Nanobody substitutions against a DUF6970 domain

The target was a DUF6970 domain-containing protein from Bacteroidota, and the sequence used may represent just one domain of it.

Target sequence: MAALPKCIKNKIDSFKLKEAHERPQKVTEFTYNGKKVYYITMPCCDFYNEVYDENCNYLGAPDGGFTGKGDGKLPDFAKLATNEKVVWQPSK

Starting nanobody (VHH) sequence: EVQLVESGGGLVQAGGSLRLSCAASGSISSAESVGWYRQAPGKQRVVVASIISDGETYYSNSVKGRFTISRDNAKNTVYLQMNSLKPEDTAVYYCWLRKSALVKYWGQGTQVTVSS

This is the structural model for those sequences.
Amino acid sequence: MAALPKCIKNKIDSFKLKEAHERPQKVTEFTYNGKKVYYITMPCCDFYNEVYDENCNYLGAPDGGFTGKGDGKLPDFAKLATNEKVVWQPSK
Amino acid sequence: EVQLVESGGGLVQAGGSLRLSCAASGSISSAESVGWYRQAPGKQRVVVASIISDGETYYSNSVKGRFTISRDNAKNTVYLQMNSLKPEDTAVYYCWLRKSALVKYWGQGTQVTVSS
């Protein structure tokens, strides 16, 4: 497997410090607009499912949040994102 | 493709209870999450409750303590027990299922009306 960007690995390492209701559930790598991006699945409700590039710049949230429609910055993510690869999940 | 069919909606007086059901045509135990959204008249559809794959449940602040989400994996059915209903809970309630980041399914909705 390709190594994760250091900033993404650091972000993942910080998940255990969050309270249970806001703790990310999965990180998925996609190819989007020719670049690798990282989608963070949140458990529910108040939290966007955020997408970051390989330098941890925030790109937007294609879904999640109260409406489930994200923040509107990535309306084409579901259509254009490819090469889905789960790169992190919590131990059970 | 997963089809979702809601039932159990209706008219109820404030303080009453209803139980919604959502029958799925496919496995709910392997989904990333399943849950309920609602859309009140003239408002956007918003999340009510969800169950993630490990069985943990989550609720919006407006329904915590009053609503309970549950599932029966053998029957591929999701439930929403709604207690202490308020007029503000009046909405069309939609079942939804998230199979993966890119794959989501929605039911057609069931009307819940809470009269004062």
């Amino acid at each position: 497997m390709a190594a994760l960007p250091k900033c993404i690995k650091n972000k993942i390492d910080s998940f255990k410090l969050k309270e249970a209701h806001e703790r990310p559930q999965k990180v998925t790598e996609f190819t989007y607009n020719g670049k690798k991006v990282y989608y963070i699945t949140m458990p529910c409700c108040d939290f966007y499912n955020e997408v970051y590039d390989e330098n941890c710049n925030y790109l937007g949230a294609p879904d999640g949040g109260f409406t489930g429609k994200g923040d509107g910055k990535l309306p084409d993510f579901a259509k254009l994102a490819t090469n889905e690869k789960v790169v992190w999940q919590p131990s059970k | 493709e997963v089809q979702l069919v809601e039932s159990g909606g209706g008219l109820v007086q404030a303080g009453g209870s209803l139980r919604l059901s959502c029958a799925a045509s496919g496995s709910i135990s392997s989904a990333e999450s399943v849950g309920w959204y609602r859309q009140a008249p003239g408002k956007q559809r918003v999340v009510v409750a969800s169950i993630i794959s490990d069985g943990e449940t989550y609720y919006s602040n407006s329904v915590k303590g009053r609503f309970t989400i549950s599932r029966d994996n053998a029957k591929n059915t999701v439930y929403l027990q709604m207690n202490s209903l308020k007029p503000e809970d009046t909405a069309v309630y939609y079942c939804w299922l998230r199979k993966s980041a890119l794959v989501k399914y929605w039911g057609q909705g069931t009307q819940v009306t809470v009269s004062s």

The site on the target included a stretch of strand surface carrying Q25, K26, F30 and Y39. Around it lay loop residues, among them P43, C44, C45, D63, F66 and T67, and the helical residues H21, F77 and A78. Numbering is sequential along each chain and does not follow an antibody scheme.

The starting binder reached this site with all three CDRs and with its framework, where Y37, Q44 and V47 met the target loop from F66 to G68. All complexes described here were modeled, and the binding outcomes are predictions drawn from them, not measurements. Each variant was built on and compared with the template, meaning the best design up to that point.

1. A101L/L102W enlarged two neighboring CDR3 residues. A101 had rested on target F30 and Y39, and L102 on target F30, F77 and A78. Following these substitutions, the binder was predicted to bind much less tightly, and neither was kept. No reliable pose emerged. The added bulk may have crowded this aromatic patch, though the variant could not separate the effects of the two changes.

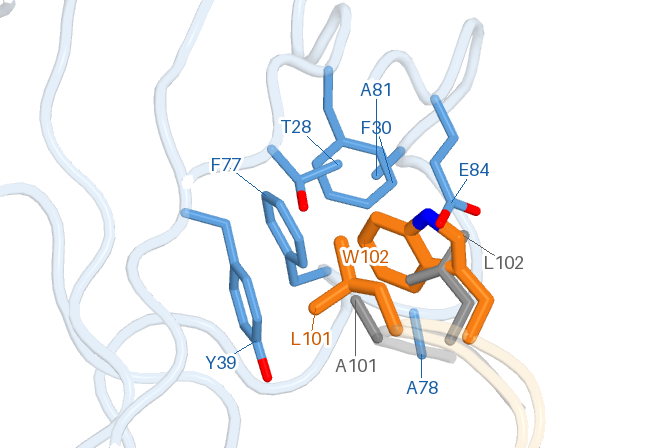
A101L/L102W laid onto the template's pose near target F30, Y39, F77 and A78, with old side chains in gray, new ones in orange and target residues in blue. These views use one predicted model apiece and draw its polar contacts as dashes; the discussion ignores those that don't recur across predictions.

2. E32K reversed the charge of a CDR1 residue that lay against target K26 and formed a salt bridge with it. Modeling suggested that the binder lost a great deal of affinity, so E32 stayed. The complex could not be placed with confidence, but a likely explanation was that an attractive pair had become two mutually repelling lysines.

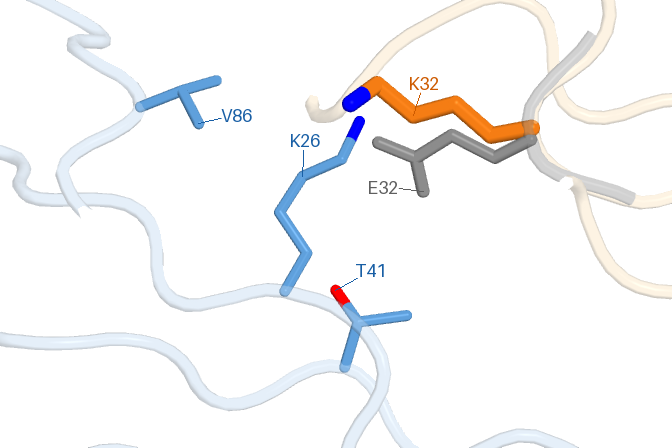
E32K overlaid on the template's pose, with target K26, T41 and V86.

3. I52S put a small polar residue in CDR2, where isoleucine had leaned on target Q25 and P43. The variant's predicted grip was far looser than the template's, and it was set aside. Its binding geometry was uncertain. Serine probably offered too little nonpolar surface to cover the proline ring and the aliphatic part of the glutamine.

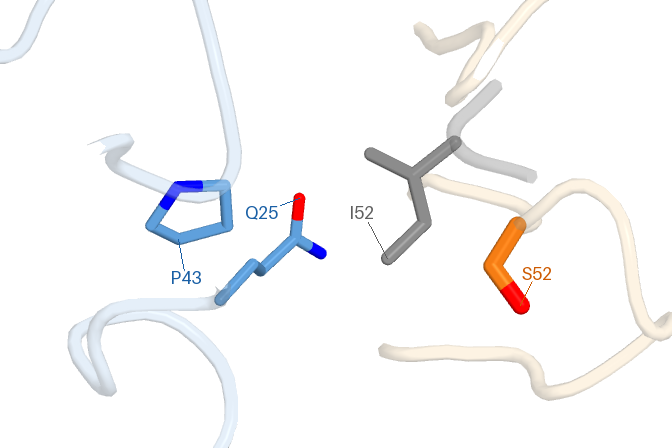
I52S beside target Q25 and P43.

4. L102Y changed only the CDR3 leucine that sat against target F30, F77 and A78. With this substitution, the binder was expected to bind much more weakly, and leucine was retained. The model gave no dependable pose. A long, rigid ring with a polar tip may have fitted this hydrophobic patch less well than a compact aliphatic group, a reading also compatible with the earlier variant containing tryptophan.

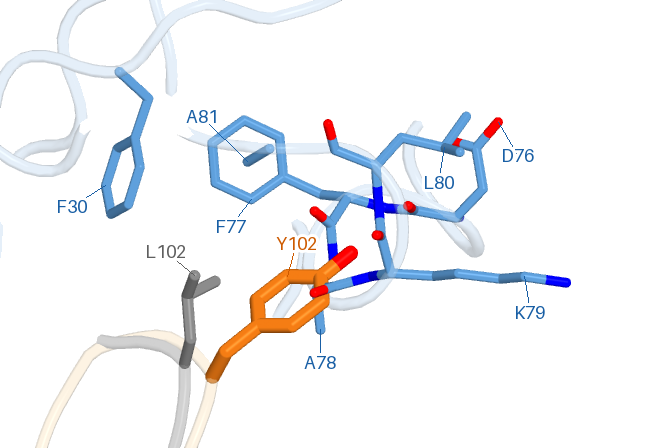
L102Y placed on the template's pose, with target F30 and the segment from D76 to A81.

5. Y58I replaced a CDR2 tyrosine that had lain across target H21, P43 and C44. Modeling indicated a large loss of affinity, and the template was unchanged. New contacts could not be assigned reliably. A shorter, beta-branched side chain presumably could not reproduce the broad, flat surface that tyrosine presented to these residues.

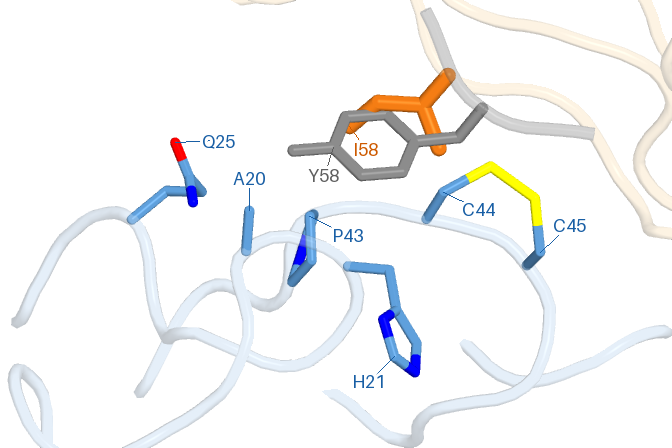
Y58I with target H21, P43, C44 and their neighbors.

6. I52Y introduced an aromatic ring at the CDR2 position contacting target Q25 and P43. The variant's modeled hold on the target was much weaker than before, and it was dropped. No trustworthy pose was found. Since both serine and tyrosine had fared badly, the position seemed to need a nonpolar side chain of about isoleucine's size.

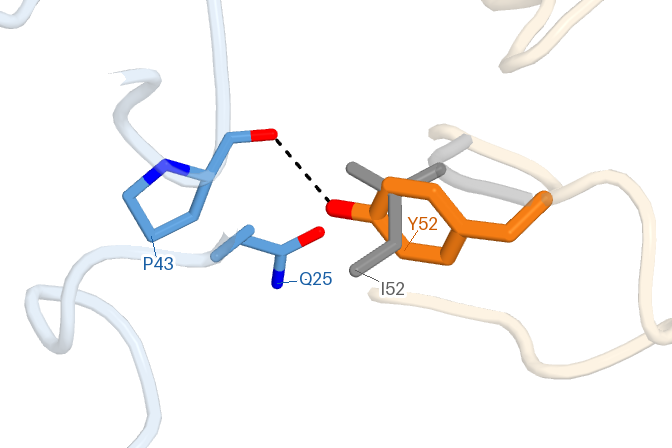
I52Y next to target Q25 and P43.

7. Y58Q exchanged the CDR2 ring on target H21, P43 and C44 for a flexible amide. Following this change, the binder was predicted to bind far less tightly, so tyrosine remained. The pose was unresolved. Glutamine could still offer hydrogen bonds, which suggested that polarity alone did not replace what the ring supplied.

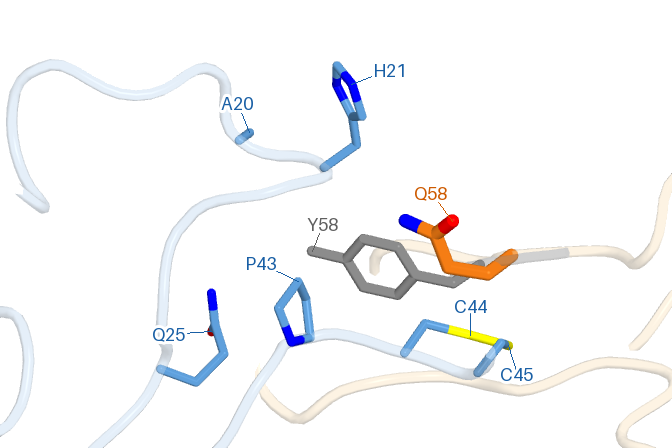
Y58Q shown with target residues including H21, P43 and C44.

8. S50F placed a large hydrophobic residue in CDR2, where serine had only grazed target P43 and C44. Modeling suggested that the binder lost affinity, though less severely than in the preceding variants, and the substitution was not kept. There was no convincing pose to inspect. The space beside the target loop may simply have been too small for a phenyl ring.

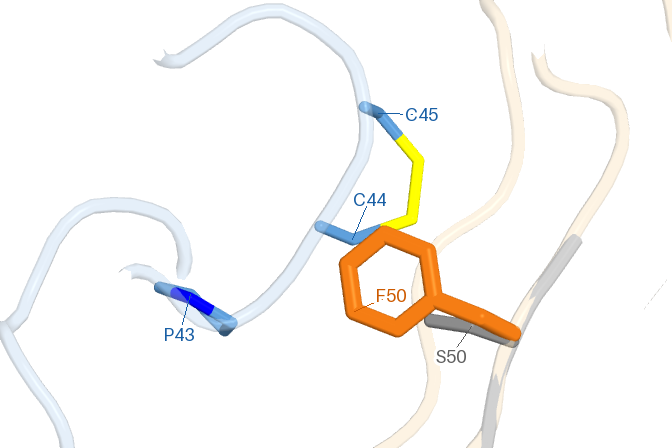
S50F superimposed on the template's pose, beside target P43, C44 and C45.

9. I52T kept the beta branch of the CDR2 residue touching target Q25 and P43, while making it smaller and more polar. The variant's computed grip was far looser than before, and isoleucine stayed. Its contacts remained uncertain. Branching was apparently not enough, and the three substitutions together pointed to isoleucine's particular shape and hydrocarbon surface.

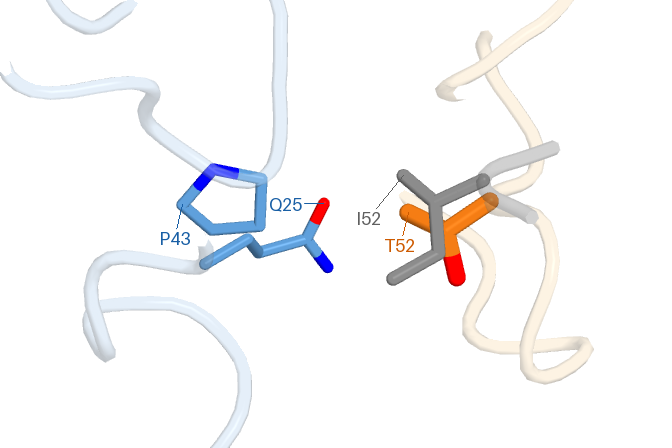
I52T alongside target Q25 and P43.

10. S100Y enlarged a CDR3 serine that had made only glancing contact with target E84. After this substitution, the binder was expected to bind much less tightly, and the template stood. No firm pose was obtained, and the slight original contact did not explain so large an effect. Crowding or a change in the shape of CDR3 was possible.

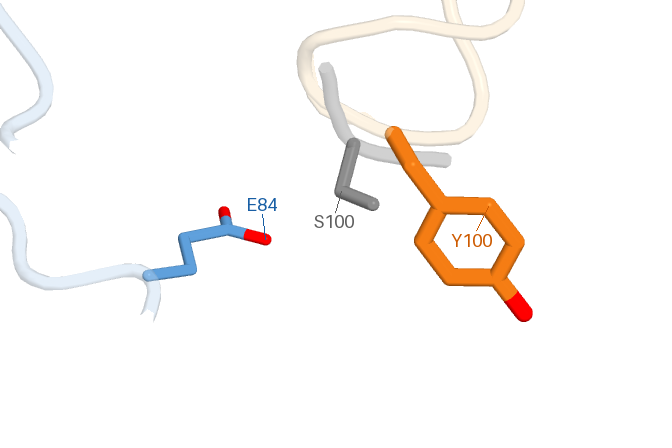
S100Y near target E84.

11. R98S shortened a CDR3 arginine that had formed a salt bridge with target D63 while resting on target Y39 and hydrogen bonding to it. Modeling pointed to a steep drop in affinity, so arginine was retained. The variant could not be positioned reliably. Serine lacked both the charge and the reach, and probably gave up all of these interactions at once.

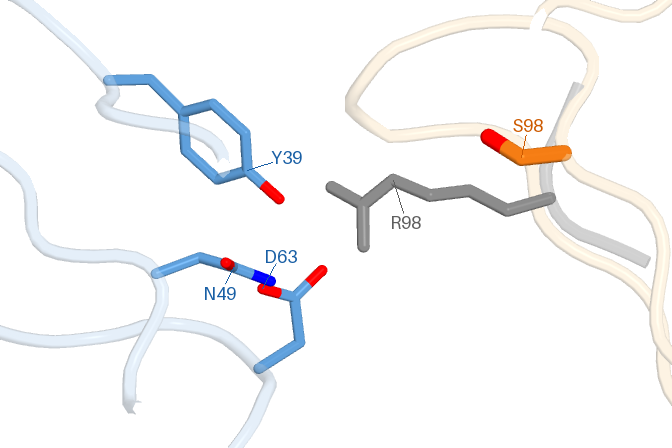
R98S with target Y39, N49 and D63.

12. A101P put proline at the CDR3 position where alanine had rested on target F30 and Y39. The variant's predicted grip was tighter than before, and it became the template. P101 touched the same two aromatic residues, so no new partner accounted for the gain. Proline may have steadied the loop in its bound shape, and its compact ring is generally well suited to lying against aromatic faces.

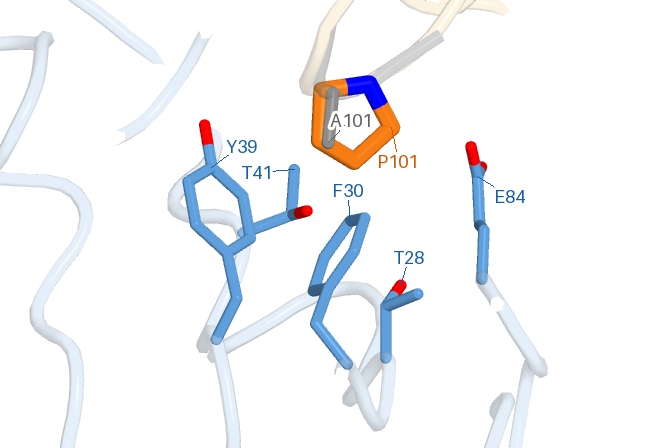
A101P with target F30 and Y39, along with T28, T41 and E84.

13. Y58N, made on the template carrying P101, placed a short amide where the CDR2 tyrosine had covered target H21, P43 and C44. Following this substitution, the binder was predicted to bind much more weakly, and it was not carried forward. The model did not settle on a credible pose. Like glutamine, asparagine probably lacked the surface needed to span the histidine and the adjacent loop.

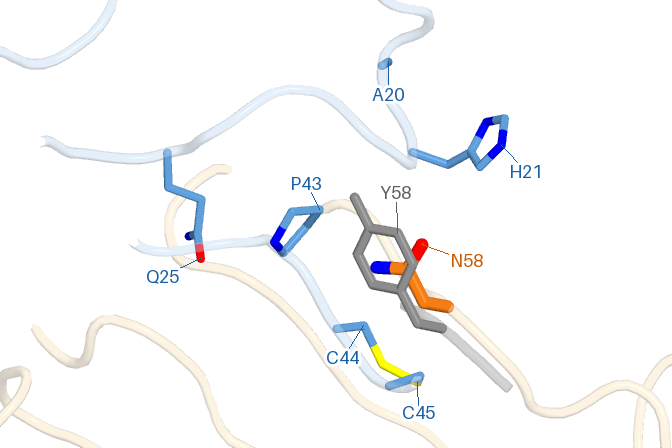
Y58N in the vicinity of target H21, P43 and C44.

14. E32D removed one methylene from the CDR1 glutamate that lay against target K26 and paired with its charge. Modeling suggested that the binder gained affinity, and D32 joined P101 in the template. Aspartate kept the salt bridge, gave up the packing against K26 and added a backbone hydrogen bond with target Q25. The shorter acid may have drawn CDR1 into a better position while preserving the charge pairing that E32K had removed.

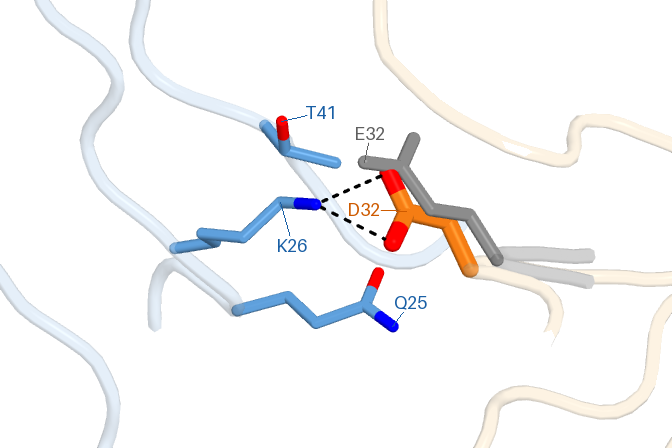
E32D beside target Q25, K26 and T41.

15. Y58L substituted leucine for the CDR2 tyrosine on target H21, P43 and C44. The variant's modeled grip was far looser than the template's, so Y58 was kept. Leucine still touched all three residues, and binder V46 gained a contact with target F66, so the list of partners did not explain the loss. Taken with the isoleucine, glutamine and asparagine variants, the result suggested that tyrosine's flat ring made a better fit against the same neighbors.

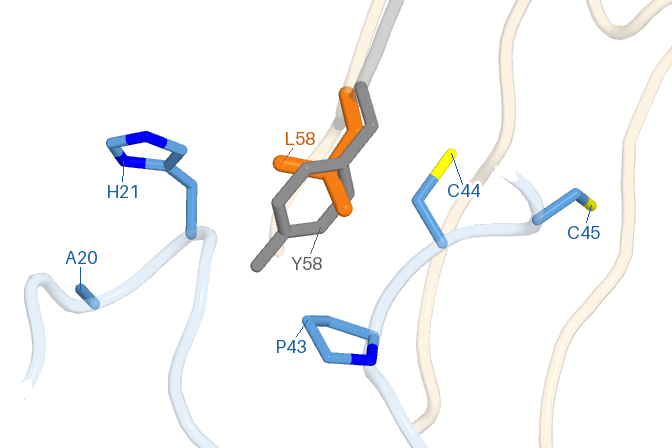
Y58L with target A20, H21, P43, C44 and C45.

16. A31V/S50N combined a change in CDR1, where alanine had no consistent target contact, with one in CDR2, where serine now rested on target C44. With both substitutions, the binder was predicted to bind more tightly, and both entered the template. N50 stayed against C44 and hydrogen bonded to the backbone of target P43, while binder P101 picked up a contact with target K26. V31 made no lasting contact. A modest polar group plausibly suited a space that had not accepted phenylalanine, but neither substitution was tested alone, and an indirect contribution from valine remained possible.

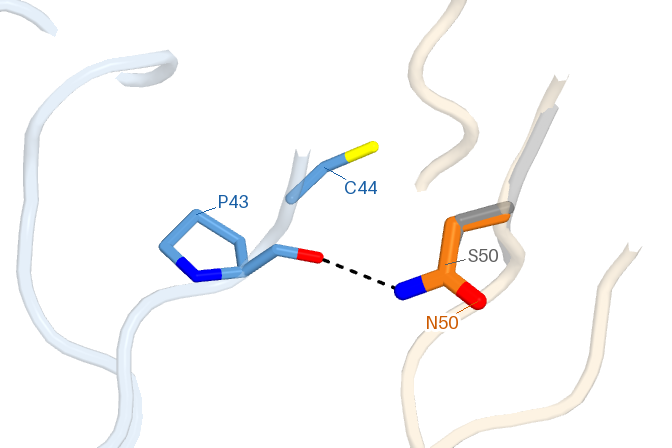
S50N next to target P43 and C44.

17. P101L replaced the CDR3 proline that now touched target K26, F30 and Y39. Modeling indicated that the binder lost much of its affinity, and proline was retained. No dependable pose was available. Leucine would both release the backbone constraint and project farther toward the target. Because alanine had been workable here and the earlier variant containing L101 had also fared badly, excess bulk seemed a likely part of the cause.

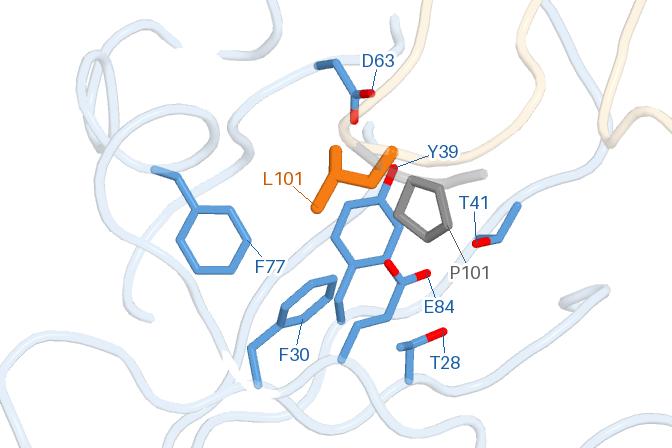
P101L with target F30, Y39 and surrounding residues.

The best design overall was A31V/E32D/S50N/A101P, which was predicted to bind far better than the starting nanobody, with moderate confidence in its modeled interface.

Final sequence: EVQLVESGGGLVQAGGSLRLSCAASGSISSVDSVGWYRQAPGKQRVVVANIISDGETYYSNSVKGRFTISRDNAKNTVYLQMNSLKPEDTAVYYCWLRKSPLVKYWGQGTQVTVSS

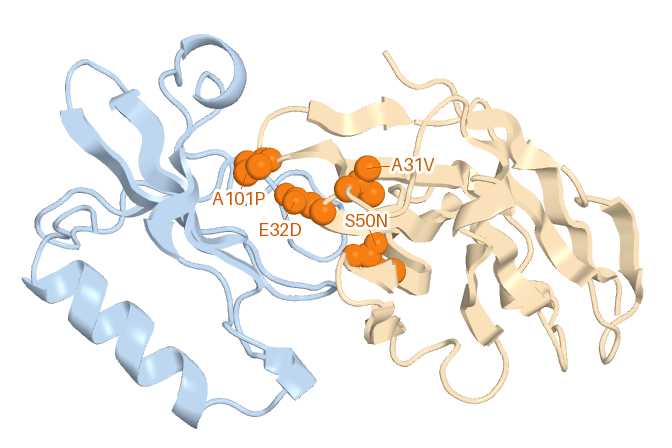
The whole final complex, with the target in pale blue, the binder in pale orange and the side chains of A31V/E32D/S50N/A101P as orange spheres.

Against the target's aromatic patch, the predictions favored compact nonpolar residues in CDR3: proline at 101 on target F30 and Y39, and leucine at 102 on target F30, F77 and A78. Around target P43 and C44, they favored isoleucine at binder position 52 and tyrosine at 58. A small hydrogen bond donor such as asparagine also appeared to suit position 50, although that evidence came only together with V31.

The favored designs matched the target's charges too, with an acid at binder position 32, preferably aspartate, facing target K26, and arginine at 98 reaching target D63 and Y39. Other contacts in the final model went untested: binder K104 paired with target D63, binder S53 hydrogen bonded to target Q25, and framework Q44, V46 and V47 lay along target F66 and T67, with a bond between the backbones of V47 and F66.

The predictions argued against a positive charge at binder position 32, a short side chain in place of R98, smaller polar or larger aromatic residues at 52, and aliphatic or amide replacements at 58. They also disfavored aromatic bulk at 50, 100 and 102 and leucine at 101. In these models, the target rewarded small adjustments in fit that left the main packing residues and salt bridges in place.